# Side-chain substitutions in a minibinder against a Dabb family protein

The starting design is a helical minibinder of 82 residues that rests mainly on a helical face of its target, a Dabb family protein from Propionibacteriales. All structures and binding effects described here are computed, and none has been tested by experiment.

Target sequence: MTAPHQAQPPLQHIVLLKFPQALTATDDAEMRAMVAGWPDAIGSMDELHFGGDLTGERTRGYQYLMFTVFADADTLASYVAHPAHQEFVAWLDARGCERLAFDYYLDESTRFA

Starting binder sequence: DFLAELRALRTLPLSPEEKRERHESLARRAEADPALRSPRVLYYVYANGGYLYELDPASLSPAERERGREYARAALRYPDYV

Co-folded model of the target and the binder:
């Protein structure tokens, strides 16, 4: 048996966002600007990608996807607690945004390339 | 407004210890009062708690570090975070 206390594999955290109506260009730009500031303000993410759906037809109304990777659960928890993240959540809530989240570890069972 | 009070703790001219003490009082209020005890309010209570316990981490006891982790874990139980 290998050592049971080896570091956790990285944690993938994906969240899709669904607004009741498509965001205006101004709101879209503001949202993207908030997220663009996270690498400097939070600094805990191994990966951060955020983008809009290209087709509009296959997402059941979800318009955006945020893809993040964290080194472990503690760095995810610090990110969730960070004021920049809290501000973003409040911004989404003010606009009635629904979330759909999906998490798994990035290890040999999930990484095929 | 309760959420405004909670947010203000981050920037008030208080020591980290004073901020945590005030936060504990707010958390007890939110958990006890049905008018405040909604998933949205509790998410922010727990997320803000996790943050406040990361201020000046060198000064924290082991129990205080665990309290901060408990807050951060509690926030993860709500669908609000992204």
């Amino acid at each position: 048996m290998t050592a049971p206390h080896q570091a956790q594999p990285p944690l993938q955290h994906i969240v899709l966002l669904k607004f009741p109506q498509a965001l205006t260009a101004t709101d879209d730009a503001e949202m993207r600007a908030m997220v663009a500031g996270w690498p400097d303000a939070i600094g805990s993410m191994d990966e951060l990608h955020f983008g809009g759906d290209l087709t509009g037809e296959r997402t059941r109304g979800y318009q955006y996807l945020m893809f993040t990777v964290f080194a472990d659960a503690d760095t995810l928890a610090s990110y969730v607690a960070h004021p920049a993240h809290q501000e973003f959540v409040a911004w989404l809530d003010a606009r009635g945004c629904e979330r759909l989240a999906f998490d798994y570890y990035l290890d040999e069972s999930t990484r095929f390339a | 407004d309760f959420l405004a009070e909670l947010r203000a703790l981050r920037t008030l001219p208080l020591s980290p210890e004073e901020k945590r003490e005030r936060h504990e009082s707010l958390a007890r209020r939110a958990e006890a009062d049905p008018a405040l005890r909604s998933p949205r309010v509790l998410y922010y209570v727990y997320a803000n708690g996790g943050y406040l316990y990361e201020l000046d981490p060198a000064s924290l006891s082991p129990a205080e570090r665990e309290r901060g982790r408990e807050y951060a874990r509690a926030a993860l139980r709500y669908p609000d975070y992204v």

Binder helix 3 lays Tyr43, Tyr44, Ala47 and Tyr51 across the target surface from Val80 to Ala90, flanked by contacts from helices 1 and 4. The binder's tail, ending in Tyr81 and Val82, reaches the target's strands around His13. Each variant is compared with the parent sequence, meaning the best design up to that point.

## Arg40Ala

The Arg40Ala substitution is predicted to be beneficial and is carried forward. It removes a salt bridge between binder helix 3 and target Asp93, and the alanine makes no lasting contact. Binder Asp80 also lies near that aspartate, and the bridge may have been worth little among these charges, but the contacts do not establish why its loss helps.

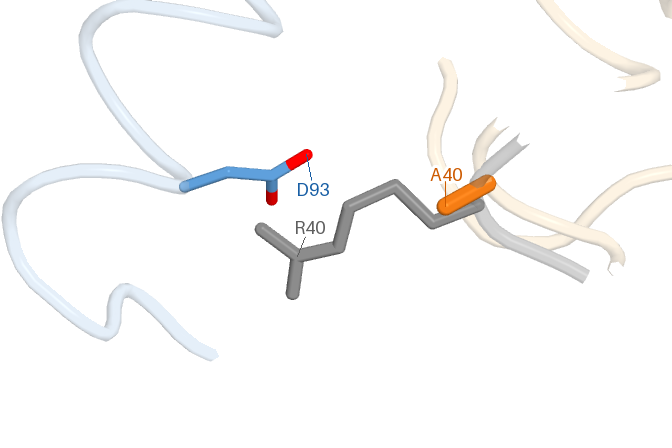
Arg40Ala beside target Asp93, with the old side chain in gray, the new one in orange and the target in blue. Throughout, dashed lines are the polar contacts of just the one model drawn; the discussion ignores those that don't recur across predictions.

## Asn48Gln + Ala72Arg

With Asn48Gln + Ala72Arg, the design is expected to be a stronger binder and becomes the parent sequence. On helix 3, Asn48 only grazes the target, whereas the longer glutamine hydrogen-bonds to target Gln86. On helix 4, Arg72 extends the packing from target Ala77 to Ala81. Greater reach may help at either position, but their contributions cannot be separated.

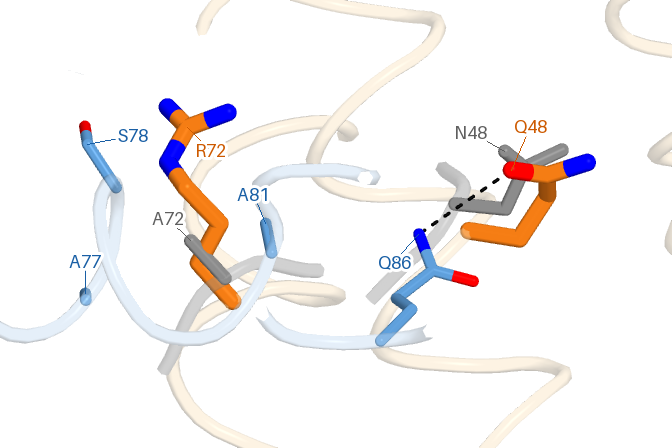
Asn48Gln + Ala72Arg with target Ala77, Ser78, Ala81 and Gln86.

## Arg10Tyr

Arg10Tyr, in helix 1, is predicted to be deleterious and is not kept. The tyrosine still lies against target Pro83, but gives up the arginine's hydrogen bond to target Gln86 and salt bridge with Glu87. These polar losses plausibly explain the decline in this background.

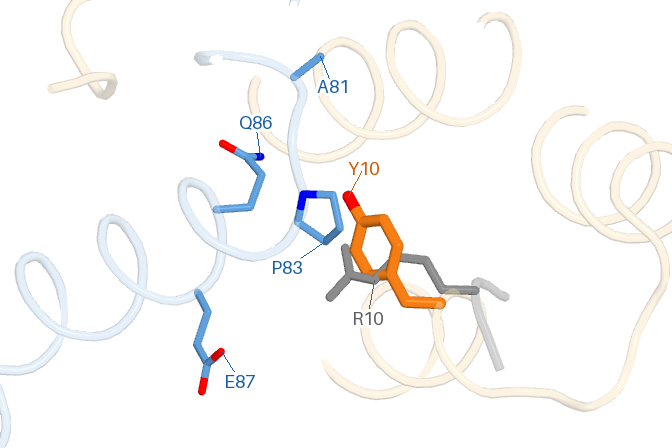
Arg10Tyr near target Pro83, Gln86 and Glu87.

## Gln48Ala + Val82Ile

The Gln48Ala + Val82Ile variant is expected to be a much weaker binder and is discarded. Ala48 loses the hydrogen bond to target Gln86. In the parent, binder Val82 nestles among target Val15, Met66, Phe88 and Arg99 while its backbone bonds to target His13, Tyr79 and His85. Isoleucine touches only target Val80, suggesting that one extra carbon unseats the terminus, although both substitutions may contribute.

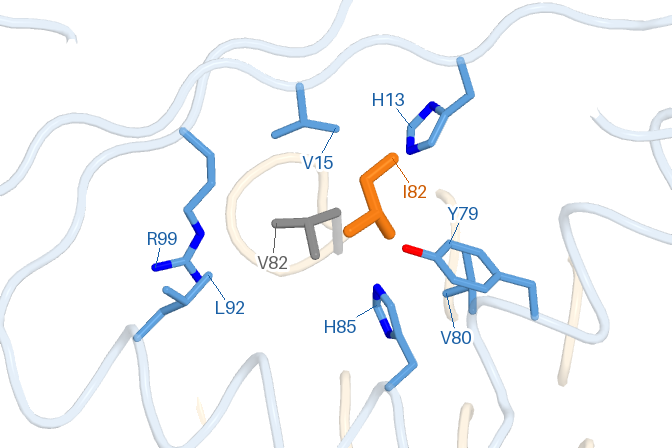
Val82Ile among target His13, Val15, Tyr79, Val80 and His85.

## Arg72Met

A strongly deleterious effect is predicted for Arg72Met, so arginine stays. The parent side chain covers target Ala77 and Ala81, whereas the variant cannot be placed reliably on the target. Methionine should suit those small nonpolar residues, so the contacts leave the loss unexplained.

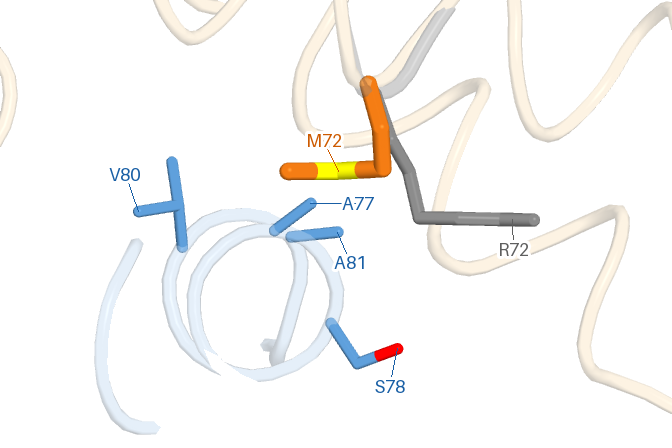
Arg72Met laid onto the parent's pose, near target Ala77 and Ala81.

## Ala47Thr

Ala47Thr is expected to give a weaker binder and is set aside. The helix 3 alanine rests on target Gln86; threonine adds a hydrogen bond to it and touches target Val80 and Ala81. However, binder Arg10 loses its own bond to that glutamine, and binder Tyr43 and Tyr44 lose some packing. The branched side chain probably gains at its neighbors' expense.

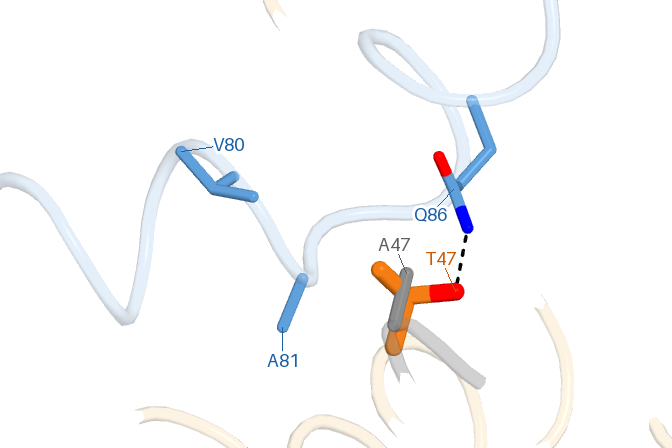
Ala47Thr against target Val80, Ala81 and Gln86.

## Arg10Tyr + Leu42Arg

Together, Arg10Tyr + Leu42Arg are predicted to be strongly beneficial, and both enter the parent sequence. Tyr10 again forfeits the salt bridge, but now both contacts target Pro83 and bonds to Gln86. Binder Tyr43 gains hydrogen bonds to target His85 and the Val80 backbone, while binder Gln48 loses its bond.

Because Arg10Tyr alone is unfavorable in the same parent, Leu42Arg makes the difference here. Yet neither leucine nor arginine at this helix 3 position steadily touches the target. The effect is presumably indirect, perhaps through the seating of the helix.

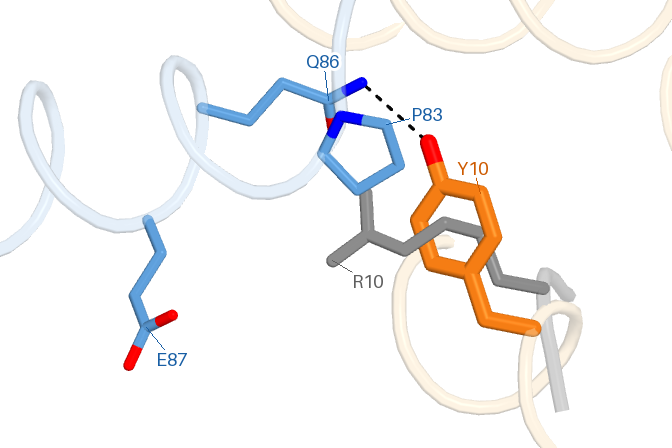
Arg10Tyr with target Pro83, Gln86 and Glu87.

## Tyr51Arg

Tyr51Arg is expected to make a far weaker binder and is dropped. The helix 3 tyrosine lies against target His82 and Pro83, and with arginine no dependable binding arrangement emerges. A flexible, charged chain is probably a poor replacement for a flat ring against proline.

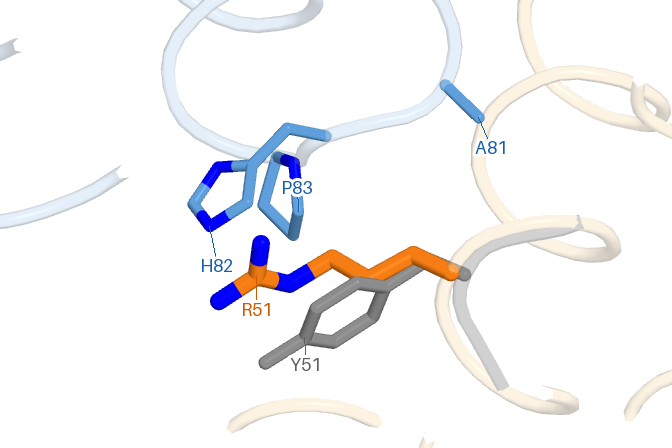
Tyr51Arg overlaid on the parent's pose, beside target Ala81, His82 and Pro83.

## Glu54Arg + Asp80Glu

The pair Glu54Arg + Asp80Glu is predicted to be highly deleterious, leaving the parent unchanged. Binder Glu54 ordinarily hydrogen-bonds to target Ser78, and binder Asp80 makes a backbone hydrogen bond with target Arg99. The variant's placement is uncertain, and either the charge reversal on helix 3 or the longer tail residue could be responsible.

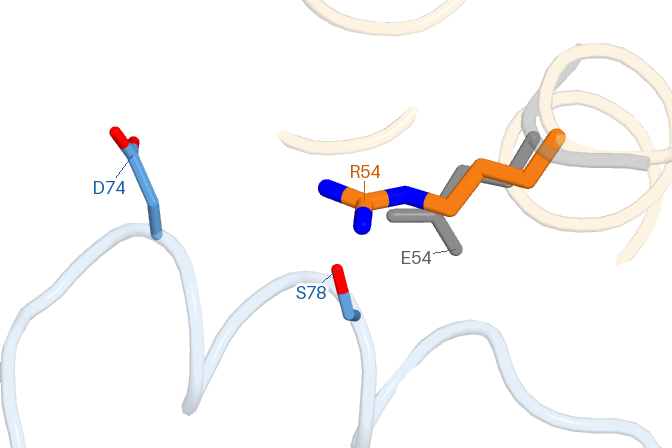
Glu54Arg laid onto the parent's pose, near target Asp74 and Ser78.

## Tyr43Ile + Tyr78Asn

A much weaker binder is expected from Tyr43Ile + Tyr78Asn, and neither is retained. In the parent, Tyr43 combines its hydrogen bonds with packing against target His85, Gln86 and Val89, while binder Tyr78, in the tail, bonds to target Asp93. No convincing complex is obtained, possibly because isoleucine lacks the hydroxyl and asparagine the reach.

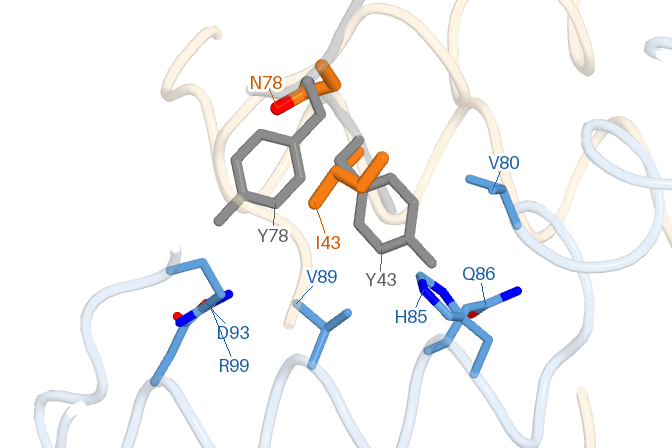
Tyr43Ile + Tyr78Asn on the parent's pose, with target Val80, His85, Val89 and Asp93.

## Gly50Arg + Tyr78Phe

Gly50Arg + Tyr78Phe is predicted to be severely deleterious and is rejected. Binder Gly50 just brushes target Ala81, where arginine may be too bulky, and phenylalanine lacks the hydroxyl that Tyr78 offers target Asp93. Without a trustworthy model of the complex, both explanations remain tentative.

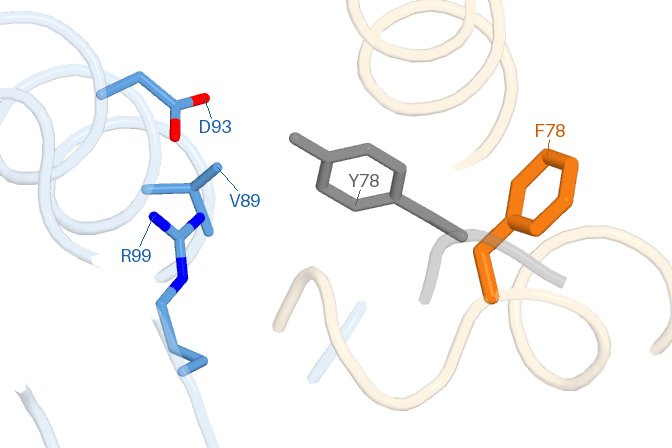
Tyr78Phe overlaid on the parent's pose, near target Val89, Asp93 and Arg99.

## Tyr43Trp + Tyr81Val

The variant carrying Tyr43Trp + Tyr81Val is expected to bind far more weakly and is not adopted. Trp43 preserves the packing but loses the hydrogen bonds to target Val80 and His85. In the binder's tail, Val81 keeps contact with target Val80 but no longer reaches His13. Packing gained elsewhere apparently cannot offset the combined losses.

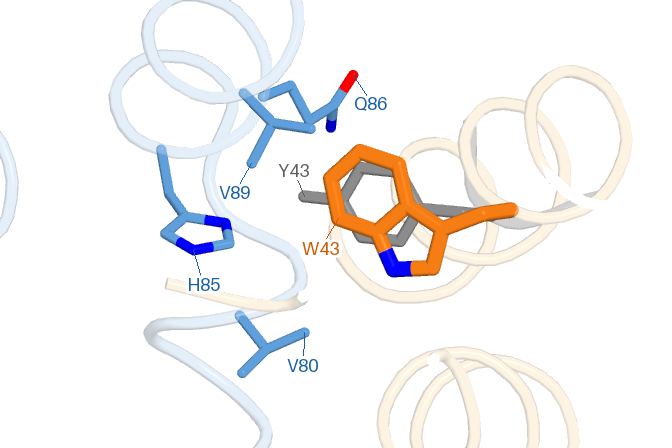
Tyr43Trp against target Val80, His85, Gln86 and Val89.

## Tyr44Phe + Leu76Phe

Tyr44Phe + Leu76Phe is predicted to be deleterious, so the parent stands. Phe44 still covers target Gln86 and Ala90 but cannot hydrogen-bond to the latter's backbone. On helix 4, binder Phe76 adds target Leu76 to the existing contacts with Ala77 and Val80. The missing hydroxyl is a plausible cause, though the bulkier Phe76 may share the cost.

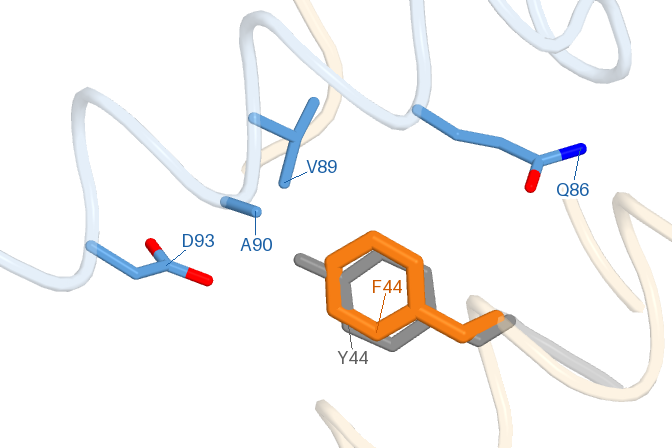
Tyr44Phe beside target Gln86, Val89, Ala90 and Asp93.

## Arg72Leu

With Arg72Leu, a much weaker binder is expected, and arginine again remains. Leucine touches target Ala77 but not Ala81, and binder Tyr81 slips from target His13 and Val80 toward Val89. Taken with the methionine result, this suggests that hydrophobicity cannot replace arginine's length or charge.

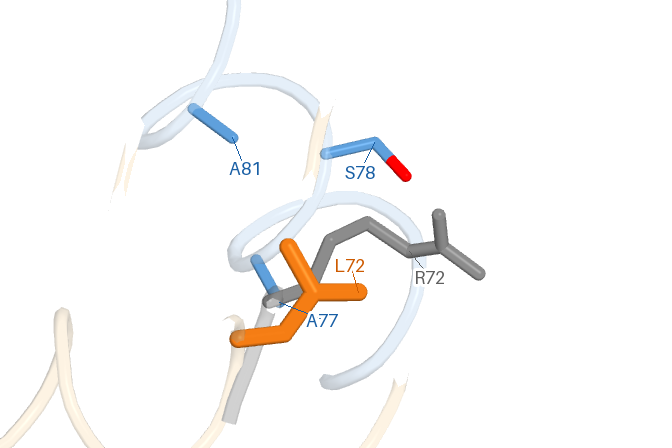
Arg72Leu near target Ala77, Ser78 and Ala81.

## Ala47Ile + Tyr81Asp

The prediction for Ala47Ile + Tyr81Asp is strongly deleterious, and the pair is discarded. The variant has no well-defined position on the target. Isoleucine may crowd the alanine's site against target Ala81 and Gln86, while aspartate puts a charge where a ring lay against target His13 and Val80.

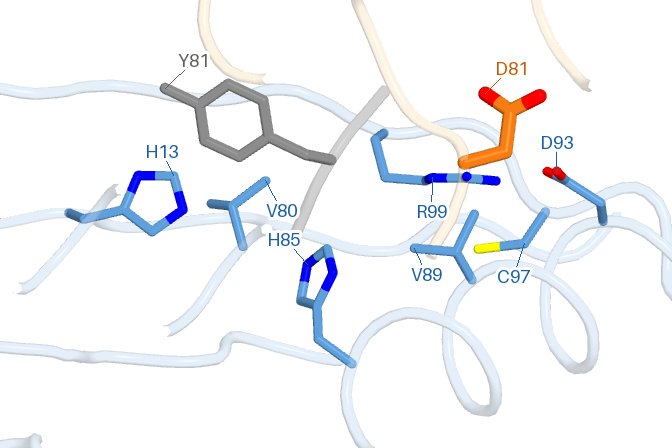
Tyr81Asp laid onto the parent's pose, with target His13, Val80, Asp93 and Arg99.

## Tyr78Glu + Val82Ile

Tyr78Glu + Val82Ile is expected to yield a far weaker binder and is not carried forward. Glu78 loses the tyrosine's bond to target Asp93, which may repel it. Ile82 only skims the valine's site and lacks its backbone hydrogen bonds. Both variants containing Ile82 thus lose the terminal anchoring, although neither isolates that substitution.

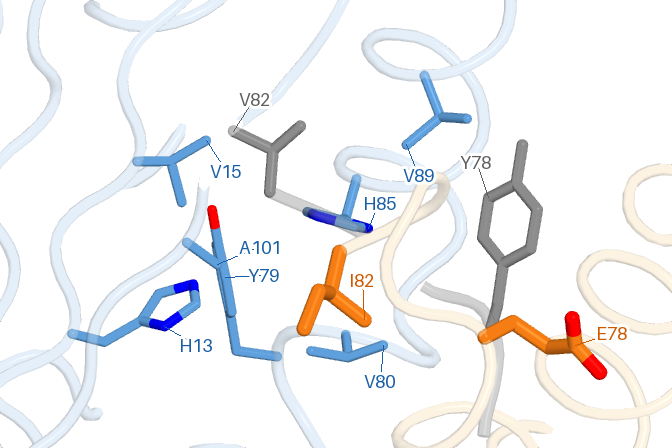
Tyr78Glu + Val82Ile with target His13, Val15, Tyr79, Val80 and His85.

## Arg10Tyr + Arg40Ala + Leu42Arg + Asn48Gln + Ala72Arg

The best design overall carries these five substitutions. Its interface is modeled with confidence, and it is expected to be a much stronger binder than the starting design.

Final binder sequence: DFLAELRALYTLPLSPEEKRERHESLARRAEADPALRSPAVRYYVYAQGGYLYELDPASLSPAERERGREYRRAALRYPDYV

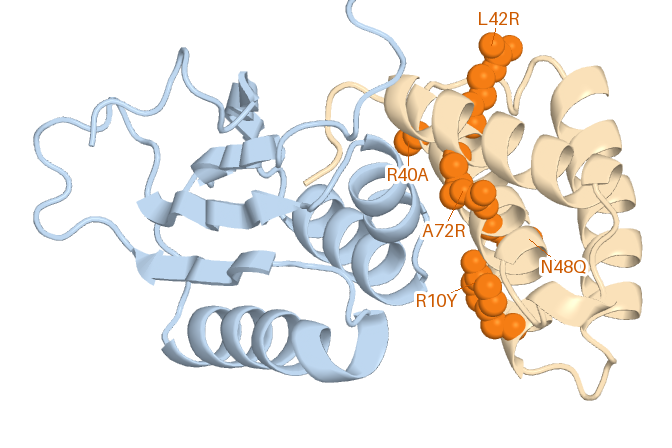
The final complex, with the target in pale blue, the binder in pale orange and the substituted side chains as orange spheres.

Against the target's helical face, the predictions favor tyrosines on binder helix 3: Tyr43 and Tyr44 supply both packing and hydrogen bonds, and Tyr51 covers target Pro83. They also favor a small alanine at binder position 47, alanine over arginine at 40, and arginine over methionine or leucine at 72. Binder Tyr10 is favored only alongside Arg42.

On evidence from paired substitutions, the predictions support keeping binder Gly50 and Glu54, along with a tail in which Tyr78 bonds to target Asp93, Tyr81 rests on target His13, and Val82 fits against the target's strands. The changes to avoid are those that add bulk at binder positions 47 or 82, strip hydroxyls from the interface tyrosines, or trade their hydrogen bonds for extra nonpolar contact.